Side-chain replacements in a nanobody against RNA polymerase sigma-70 factor

The target is bacterial RNA polymerase sigma-70 factor: MRKDPEHKGIIIDESTLKELFNVYSDNLCTFLNYYTHDKQLIEDIIQDVFISLWEERDTINIFYIKTYLYNAARNKVLNSLRDEQNRSLLLERWASRELEKQKARDCINMEEFSSVYQQAINSLPEKCREIFTLSREQNKTYREIAGEKDLSVKTVEAQMSIAIKKVREYILNYYNGKNILPTIIITLAIQFLSLFD

The starting nanobody, numbered sequentially rather than by an antibody scheme: QLQLVESGGGLVQAGGSMRLSCAASGTILSYAMGWHRQAPGKQRELVARIALFFTRYDDSVKGRFTISRDNTKNTVYLQMNSLKVEDTAVYYCAASRNRRASSVESFDYWGQGTQVTVSS

A model of the two together, with the target as the first chain:
């Protein structure tokens, strides 16, 4: 058991939840159609999946979010169909195979992501980098940074806006052409890096 | 003890619009928030519900009513358009710790209600 109480988990807030819904809802709908063509049931299950994600958000590893969503959808549709007594073993095998494909594609290397984040910081112009580091890594307020750097609060805000934009662009460009959805990368940037304040 | 206070009710002509507000004494993000109504001589019924960003409406108001919320103001809104005489009722704001709440019995906290009267 780790003794470090400061291991930062990734936090899913309401805006992150909305983005995940926008990214995954159509895919989940397609997946659920393997089980049922009842559009109202599919809609209700998708809503319930995201409500469950919200309730369990403190324990969820965002890097495995696709696996979570598909497992939750599968479990909820299977529970809903239990009364029908006609569920086929073939349908179960198809759903399980699709789920395994999503798990394989859902893995993000945290060590690589951390390295890319550090590279993005190092690519910032010196003033932006100093202000960004004081804010994001040392948890100083913009007012505290303004005092330390002998700048106005407005100047600190402007430099932070520039830095956040540049770090976001660097990370998105790095993952361009990889099989990772931009929204997942933005979600990581929001939660791990505080880039959409 | 979450407290809920409704406002915005009153008299309106059929075809008109009205917006109800429900101010909460604390954060509402973790609750399902609902608007209910009770017409004279009838039982209270759920009109609209919002949990996170998911909304649900009674069939009688779909397309005419919109529930929304502002988490920074801890306020829930019911925008009512194309109002009909049968929409006349006391409207209640309510909150449930169960974000899947779908019936009157599922709601834990209630406002005192605001009267909406739609004249022909």

All structures and binding effects described here are predicted by computation, and none has been measured.

1. The first design makes S30D in the nanobody's CDR1, where the serine has no consistent contact with the target. Computed binding goes up, and this design becomes the reference, the best so far and the base for further replacements. D30 only grazes target W54, which explains little, although its negative charge may suit nearby target R57.

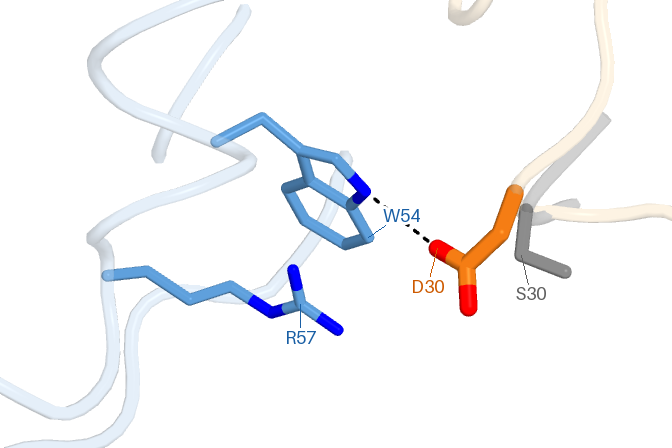
S30D beside target W54 and R57, with the old side chain gray, the new one orange and target residues blue. The close-ups each come from a single predicted structure, whose polar contacts are dashed; the description keeps to bonds found in a majority of the models.

2. F54K puts a lysine in CDR2, where the phenylalanine rests against target F21, Q47 and F50. The result is a far poorer predicted binder, and the reference stays. The complex cannot be modelled reliably, so the new contacts are unknown. A flexible, charged side chain is probably ill suited to this largely aromatic patch.

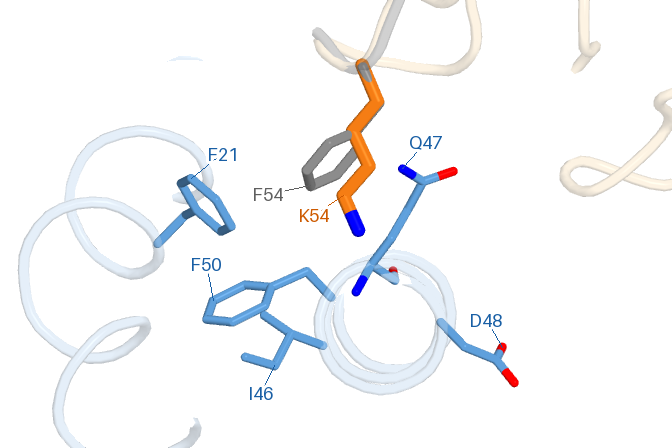
F54K laid onto the reference pose, with target F21, Q47 and F50.

3. F53I changes the neighboring CDR2 phenylalanine, which touches target L17, K18 and F21. Computed binding is about the same, and the reference keeps F53. Isoleucine reaches the same target residues, suggesting that a sizeable nonpolar side chain can serve here without being aromatic.

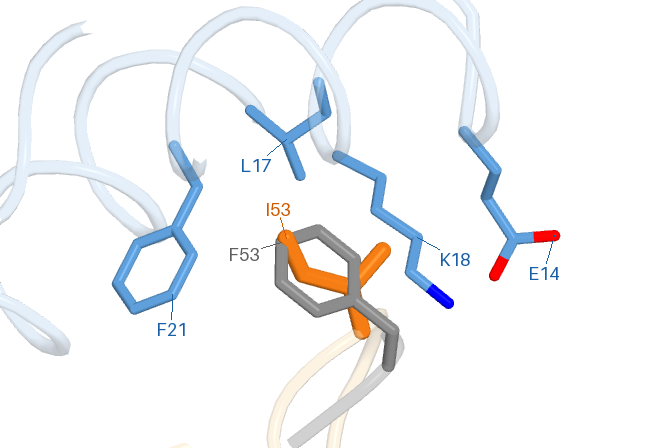
F53I among target E14, L17, K18 and F21.

4. L52E/F54Y alters two CDR2 residues. The leucine lies against target L17, I51 and W54, and the phenylalanine against target F21, Q47 and F50. Computed binding goes down sharply, and neither replacement is kept. No dependable binding arrangement emerges. Burying glutamate among nonpolar residues is a likely cost, but its effect cannot be separated from the tyrosine's.

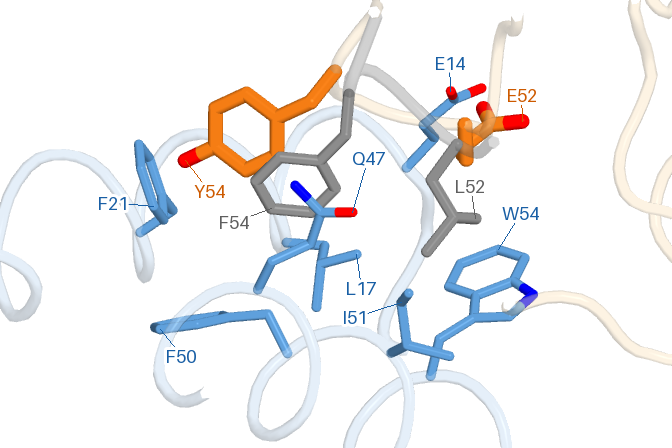
L52E/F54Y overlaid on the reference pose, with target L17, F21, Q47, F50, I51 and W54.

5. L52V/F54Y pairs the same tyrosine, at the site facing target F21, Q47 and F50, with valine in place of the leucine that meets target L17, I51 and W54. This too is a far poorer predicted binder than the reference and is dropped. Its placement on the target is uncertain. No charge is introduced, so shape may matter: valine has a shorter reach, and tyrosine's hydroxyl needs extra room.

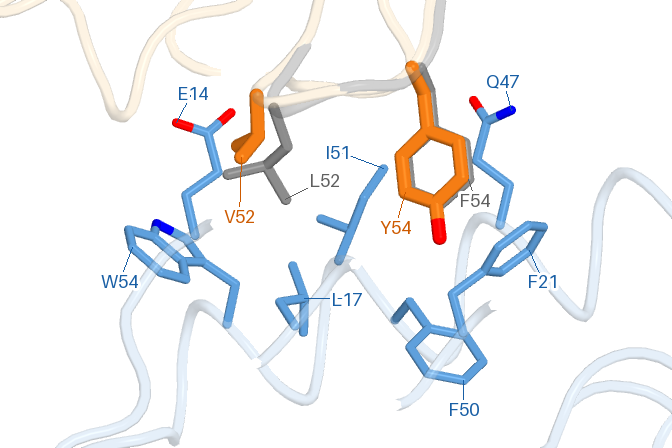
L52V/F54Y on the reference pose, with target L17, F21, Q47, F50, I51 and W54.

6. L52D/R100L replaces that leucine again, along with an arginine in CDR3. R100 lies along target D48 and I51, forms salt bridges with target D48 and E55, and hydrogen bonds to target S52, while sitting near the like charge of target K76. Computed binding goes down steeply, leaving the reference in place. There is no trustworthy structure to inspect. Either change could hurt, since one puts charge on a nonpolar surface and the other deprives acidic residues of their partner.

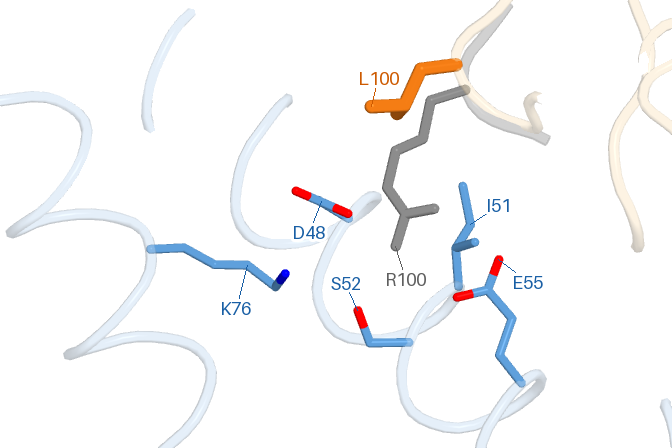
R100L laid onto the reference pose, with target D48, I51, S52, E55 and K76.

7. R49L/R100E removes two binder arginines: R49 in CDR2, which hydrogen bonds to target Q47, and R100, which bridges target D48 and E55. The design is a much poorer predicted binder, so both arginines stay. Its contacts cannot be assigned with confidence. Repulsion between E100 and the target's acidic residues is plausible, though losing the R49 hydrogen bond may contribute.

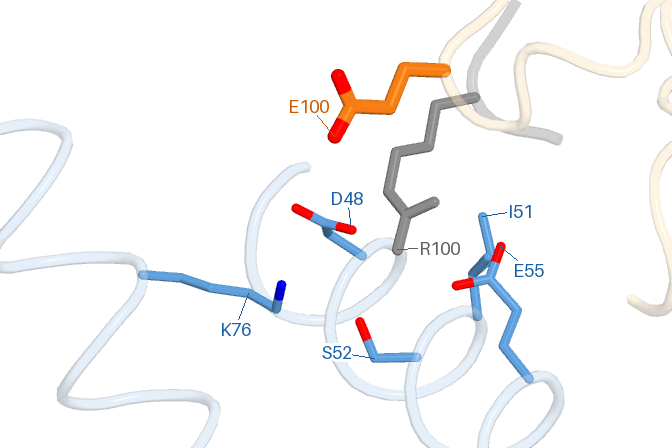
R100E overlaid on the reference pose, with target D48, I51, S52, E55 and K76.

8. F53D/F54Y changes the adjacent CDR2 rings, the first touching target L17, K18 and F21 and the second target F21, Q47 and F50. Computed binding goes down, and the reference is unchanged. D53 forms a salt bridge with target K18, but loses target L17 and F21 and sits near negatively charged target E14. Y54 keeps the old contacts and adds target I51, while binder R99 loses touch with target W54. The salt bridge probably fails to repay the lost nonpolar contact, although the tyrosine may share the blame.

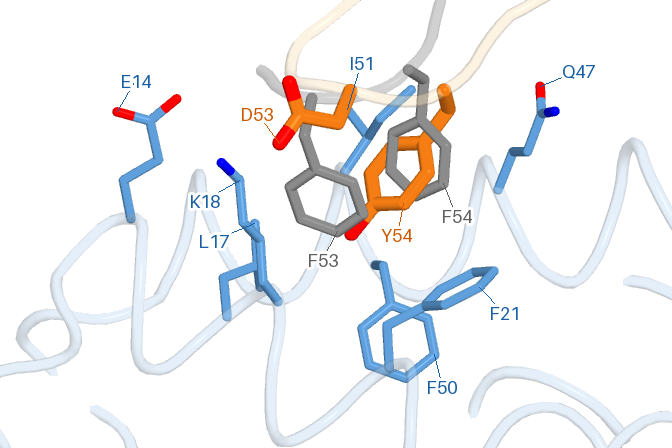
F53D/F54Y with target E14, L17, K18, F21, Q47, F50 and I51.

9. F53W/R99H enlarges the CDR2 ring facing target L17, K18 and F21, and replaces a CDR3 arginine that touches target I51, W54 and E55, forming a salt bridge with the last. This is a better predicted binder and becomes the reference, carrying S30D/F53W/R99H. W53 keeps the old contacts and also reaches target E14, whereas H99 retains only target I51. Elsewhere, binder L29 gains contact with target E14, and binder D30 forms a salt bridge with target R57. The larger ring may cover its patch more fully, but neither replacement is tested alone.

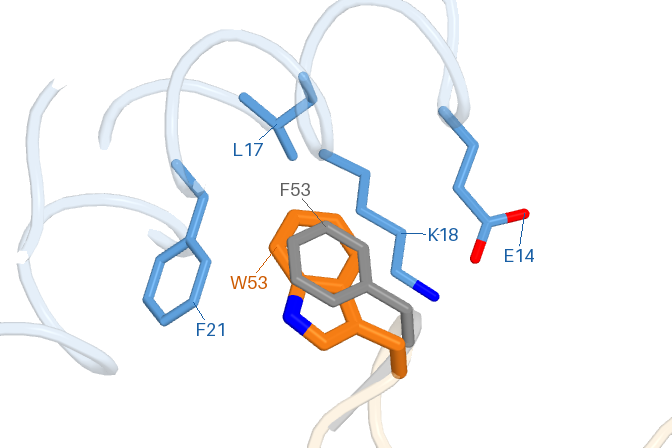
F53W against target E14, L17, K18 and F21.

10. F54M/R100N exchanges the ring facing target F21, Q47 and F50 for methionine, and the arginine bridging target D48 and E55 for asparagine. Computed binding goes down a long way, and both are discarded. M54 touches target Q47 and I51 but neither aromatic residue. N100 still meets target D48 and I51, without the salt bridges or the hydrogen bond to target S52. Binder R56 and H99 gain polar interactions, while binder L29, D30 and L52 give up contacts. Lost aromatic packing and lost charge pairing are both plausible causes.

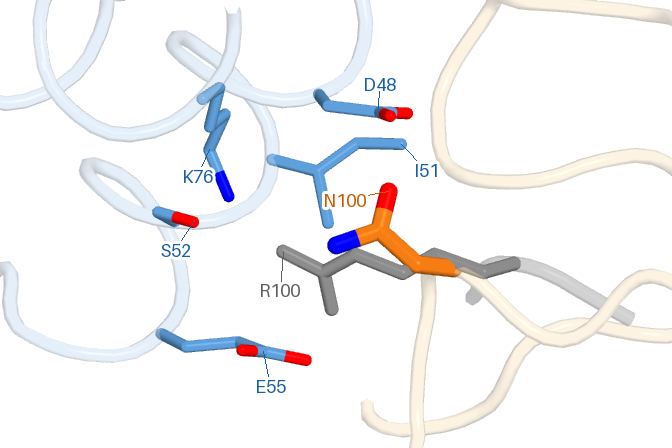
R100N with target D48, I51, S52, E55 and K76.

11. L52V, now on its own, shortens the CDR2 leucine that contacts target L17, I51 and W54. It gives a poorer predicted binder, so the leucine stays. Valine touches target E14 and W54 but no longer reaches target L17 or I51. Binder H99 gains a hydrogen bond to target E55, while binder L29 loses target E14 and binder D30 loses its hydrogen bond to target W54. Being nonpolar is apparently not enough here, and leucine's length and shape seem to matter.

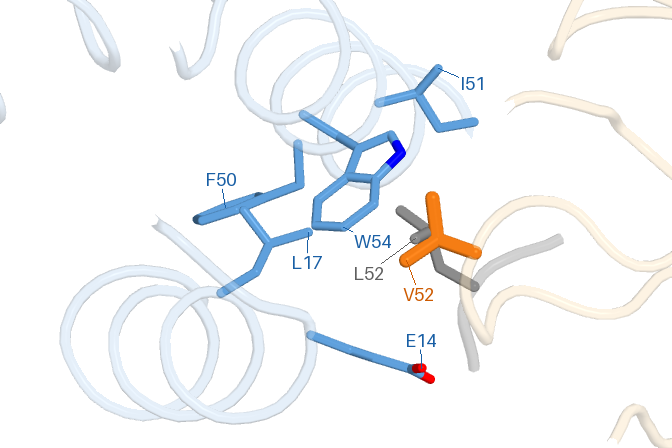
L52V among target E14, L17, F50, I51 and W54.

12. D30K/F54H reverses the charge of the CDR1 aspartate, which hydrogen bonds to target W54 and pairs with target R57, and puts histidine where phenylalanine meets target F21, Q47 and F50. Computed binding goes down greatly, and the reference stands. The prediction settles on no reliable complex. Lysine may repel target R57, and the smaller, more polar ring may fit the aromatic patch badly, but their shares are unknown.

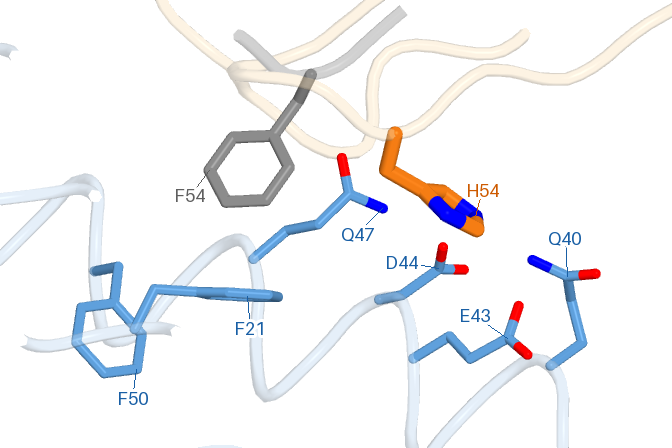
F54H laid onto the reference pose, with target F21, D44, Q47 and F50.

13. L29I/H99L changes a CDR1 leucine resting on target E14 and W54 and the CDR3 histidine touching target I51. Computed binding goes up, and both replacements join the reference. I29 and L99 meet the same target residues as their predecessors, so the contacts do not explain the gain. Leucine may suit nonpolar target I51 better, or isoleucine may fit its own site more snugly.

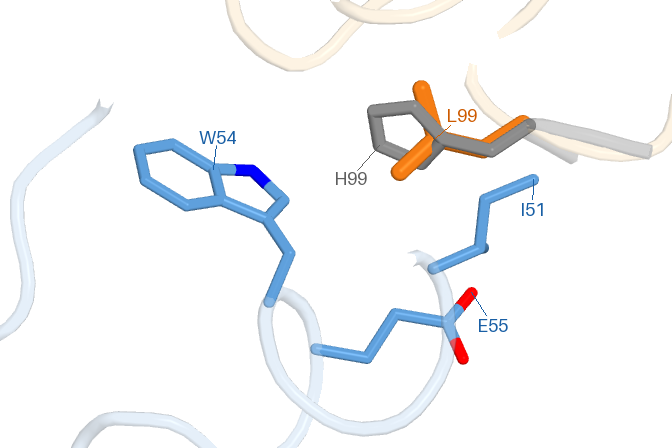
H99L beside target I51, W54 and E55.

14. D30N neutralizes the CDR1 aspartate that hydrogen bonds to target W54 and forms a salt bridge with target R57. Predicted binding is essentially level, and the reference keeps D30. Asparagine preserves the hydrogen bond without the salt bridge, which suggests that this charge pair adds little.

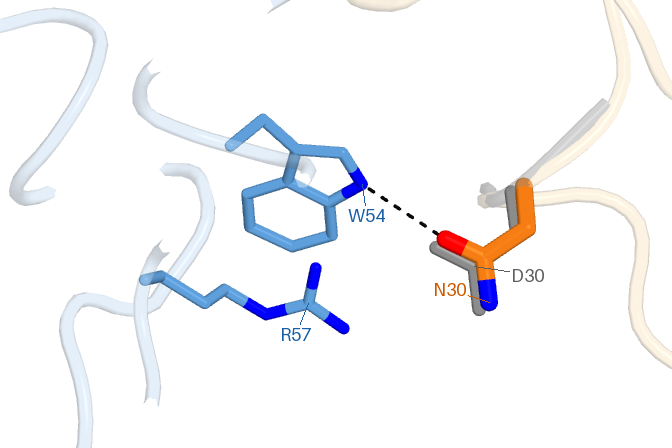
D30N beside target W54 and R57.

15. W53S puts serine in place of the CDR2 tryptophan covering target L17, K18 and F21. The design is a poorer predicted binder and is not kept. Serine only brushes target E14 and K18, probably leaving bare the nonpolar surface that phenylalanine, isoleucine and tryptophan all reach.

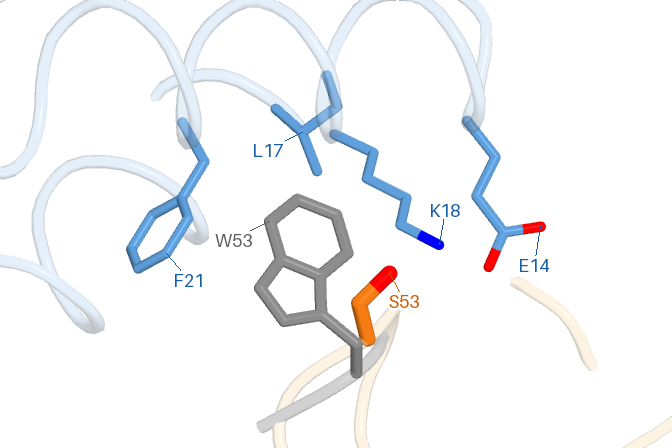
W53S with target E14, L17, K18 and F21.

The best overall is design 13, carrying L29I/S30D/F53W/R99L relative to the start. It is a far better predicted binder than the starting nanobody, and its interface is modelled with moderate confidence.

Its sequence is: QLQLVESGGGLVQAGGSMRLSCAASGTIIDYAMGWHRQAPGKQRELVARIALWFTRYDDSVKGRFTISRDNTKNTVYLQMNSLKVEDTAVYYCAASRNLRASSVESFDYWGQGTQVTVSS

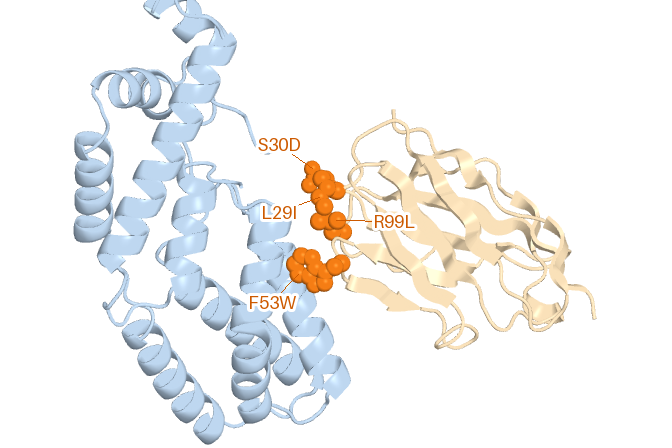
The final complex, with the target pale blue, the binder pale orange and the side chains that differ from the start as orange spheres.

Against this target, the predictions favor a nonpolar CDR2 at the center of the interface. Binder position 52 does best with leucine, reaching target L17, I51 and W54, and even valine falls short. Binder position 53 needs nonpolar bulk over target L17, K18 and F21: isoleucine matches phenylalanine, and tryptophan is part of an improved pair. Binder position 54 appears to prefer phenylalanine against target F21 and F50. Every design that changes it has poorer computed binding, although only lysine is tested alone.

Around this center, the predictions favor keeping binder R100 opposite target D48 and E55, with the caution that it is only ever replaced alongside another residue. Binder position 30 accepts aspartate or asparagine, each hydrogen bonding to target W54. Binder I29 and L99 are favored as a pair, and position 99 can do without its salt bridge. Binder R56 and N71 make polar contacts with target D44 and E14 respectively, but their importance is untested. The predictions argue against charged or smaller side chains at binder positions 52 and 54, small polar ones at 53, and loss of the positive charge at 100.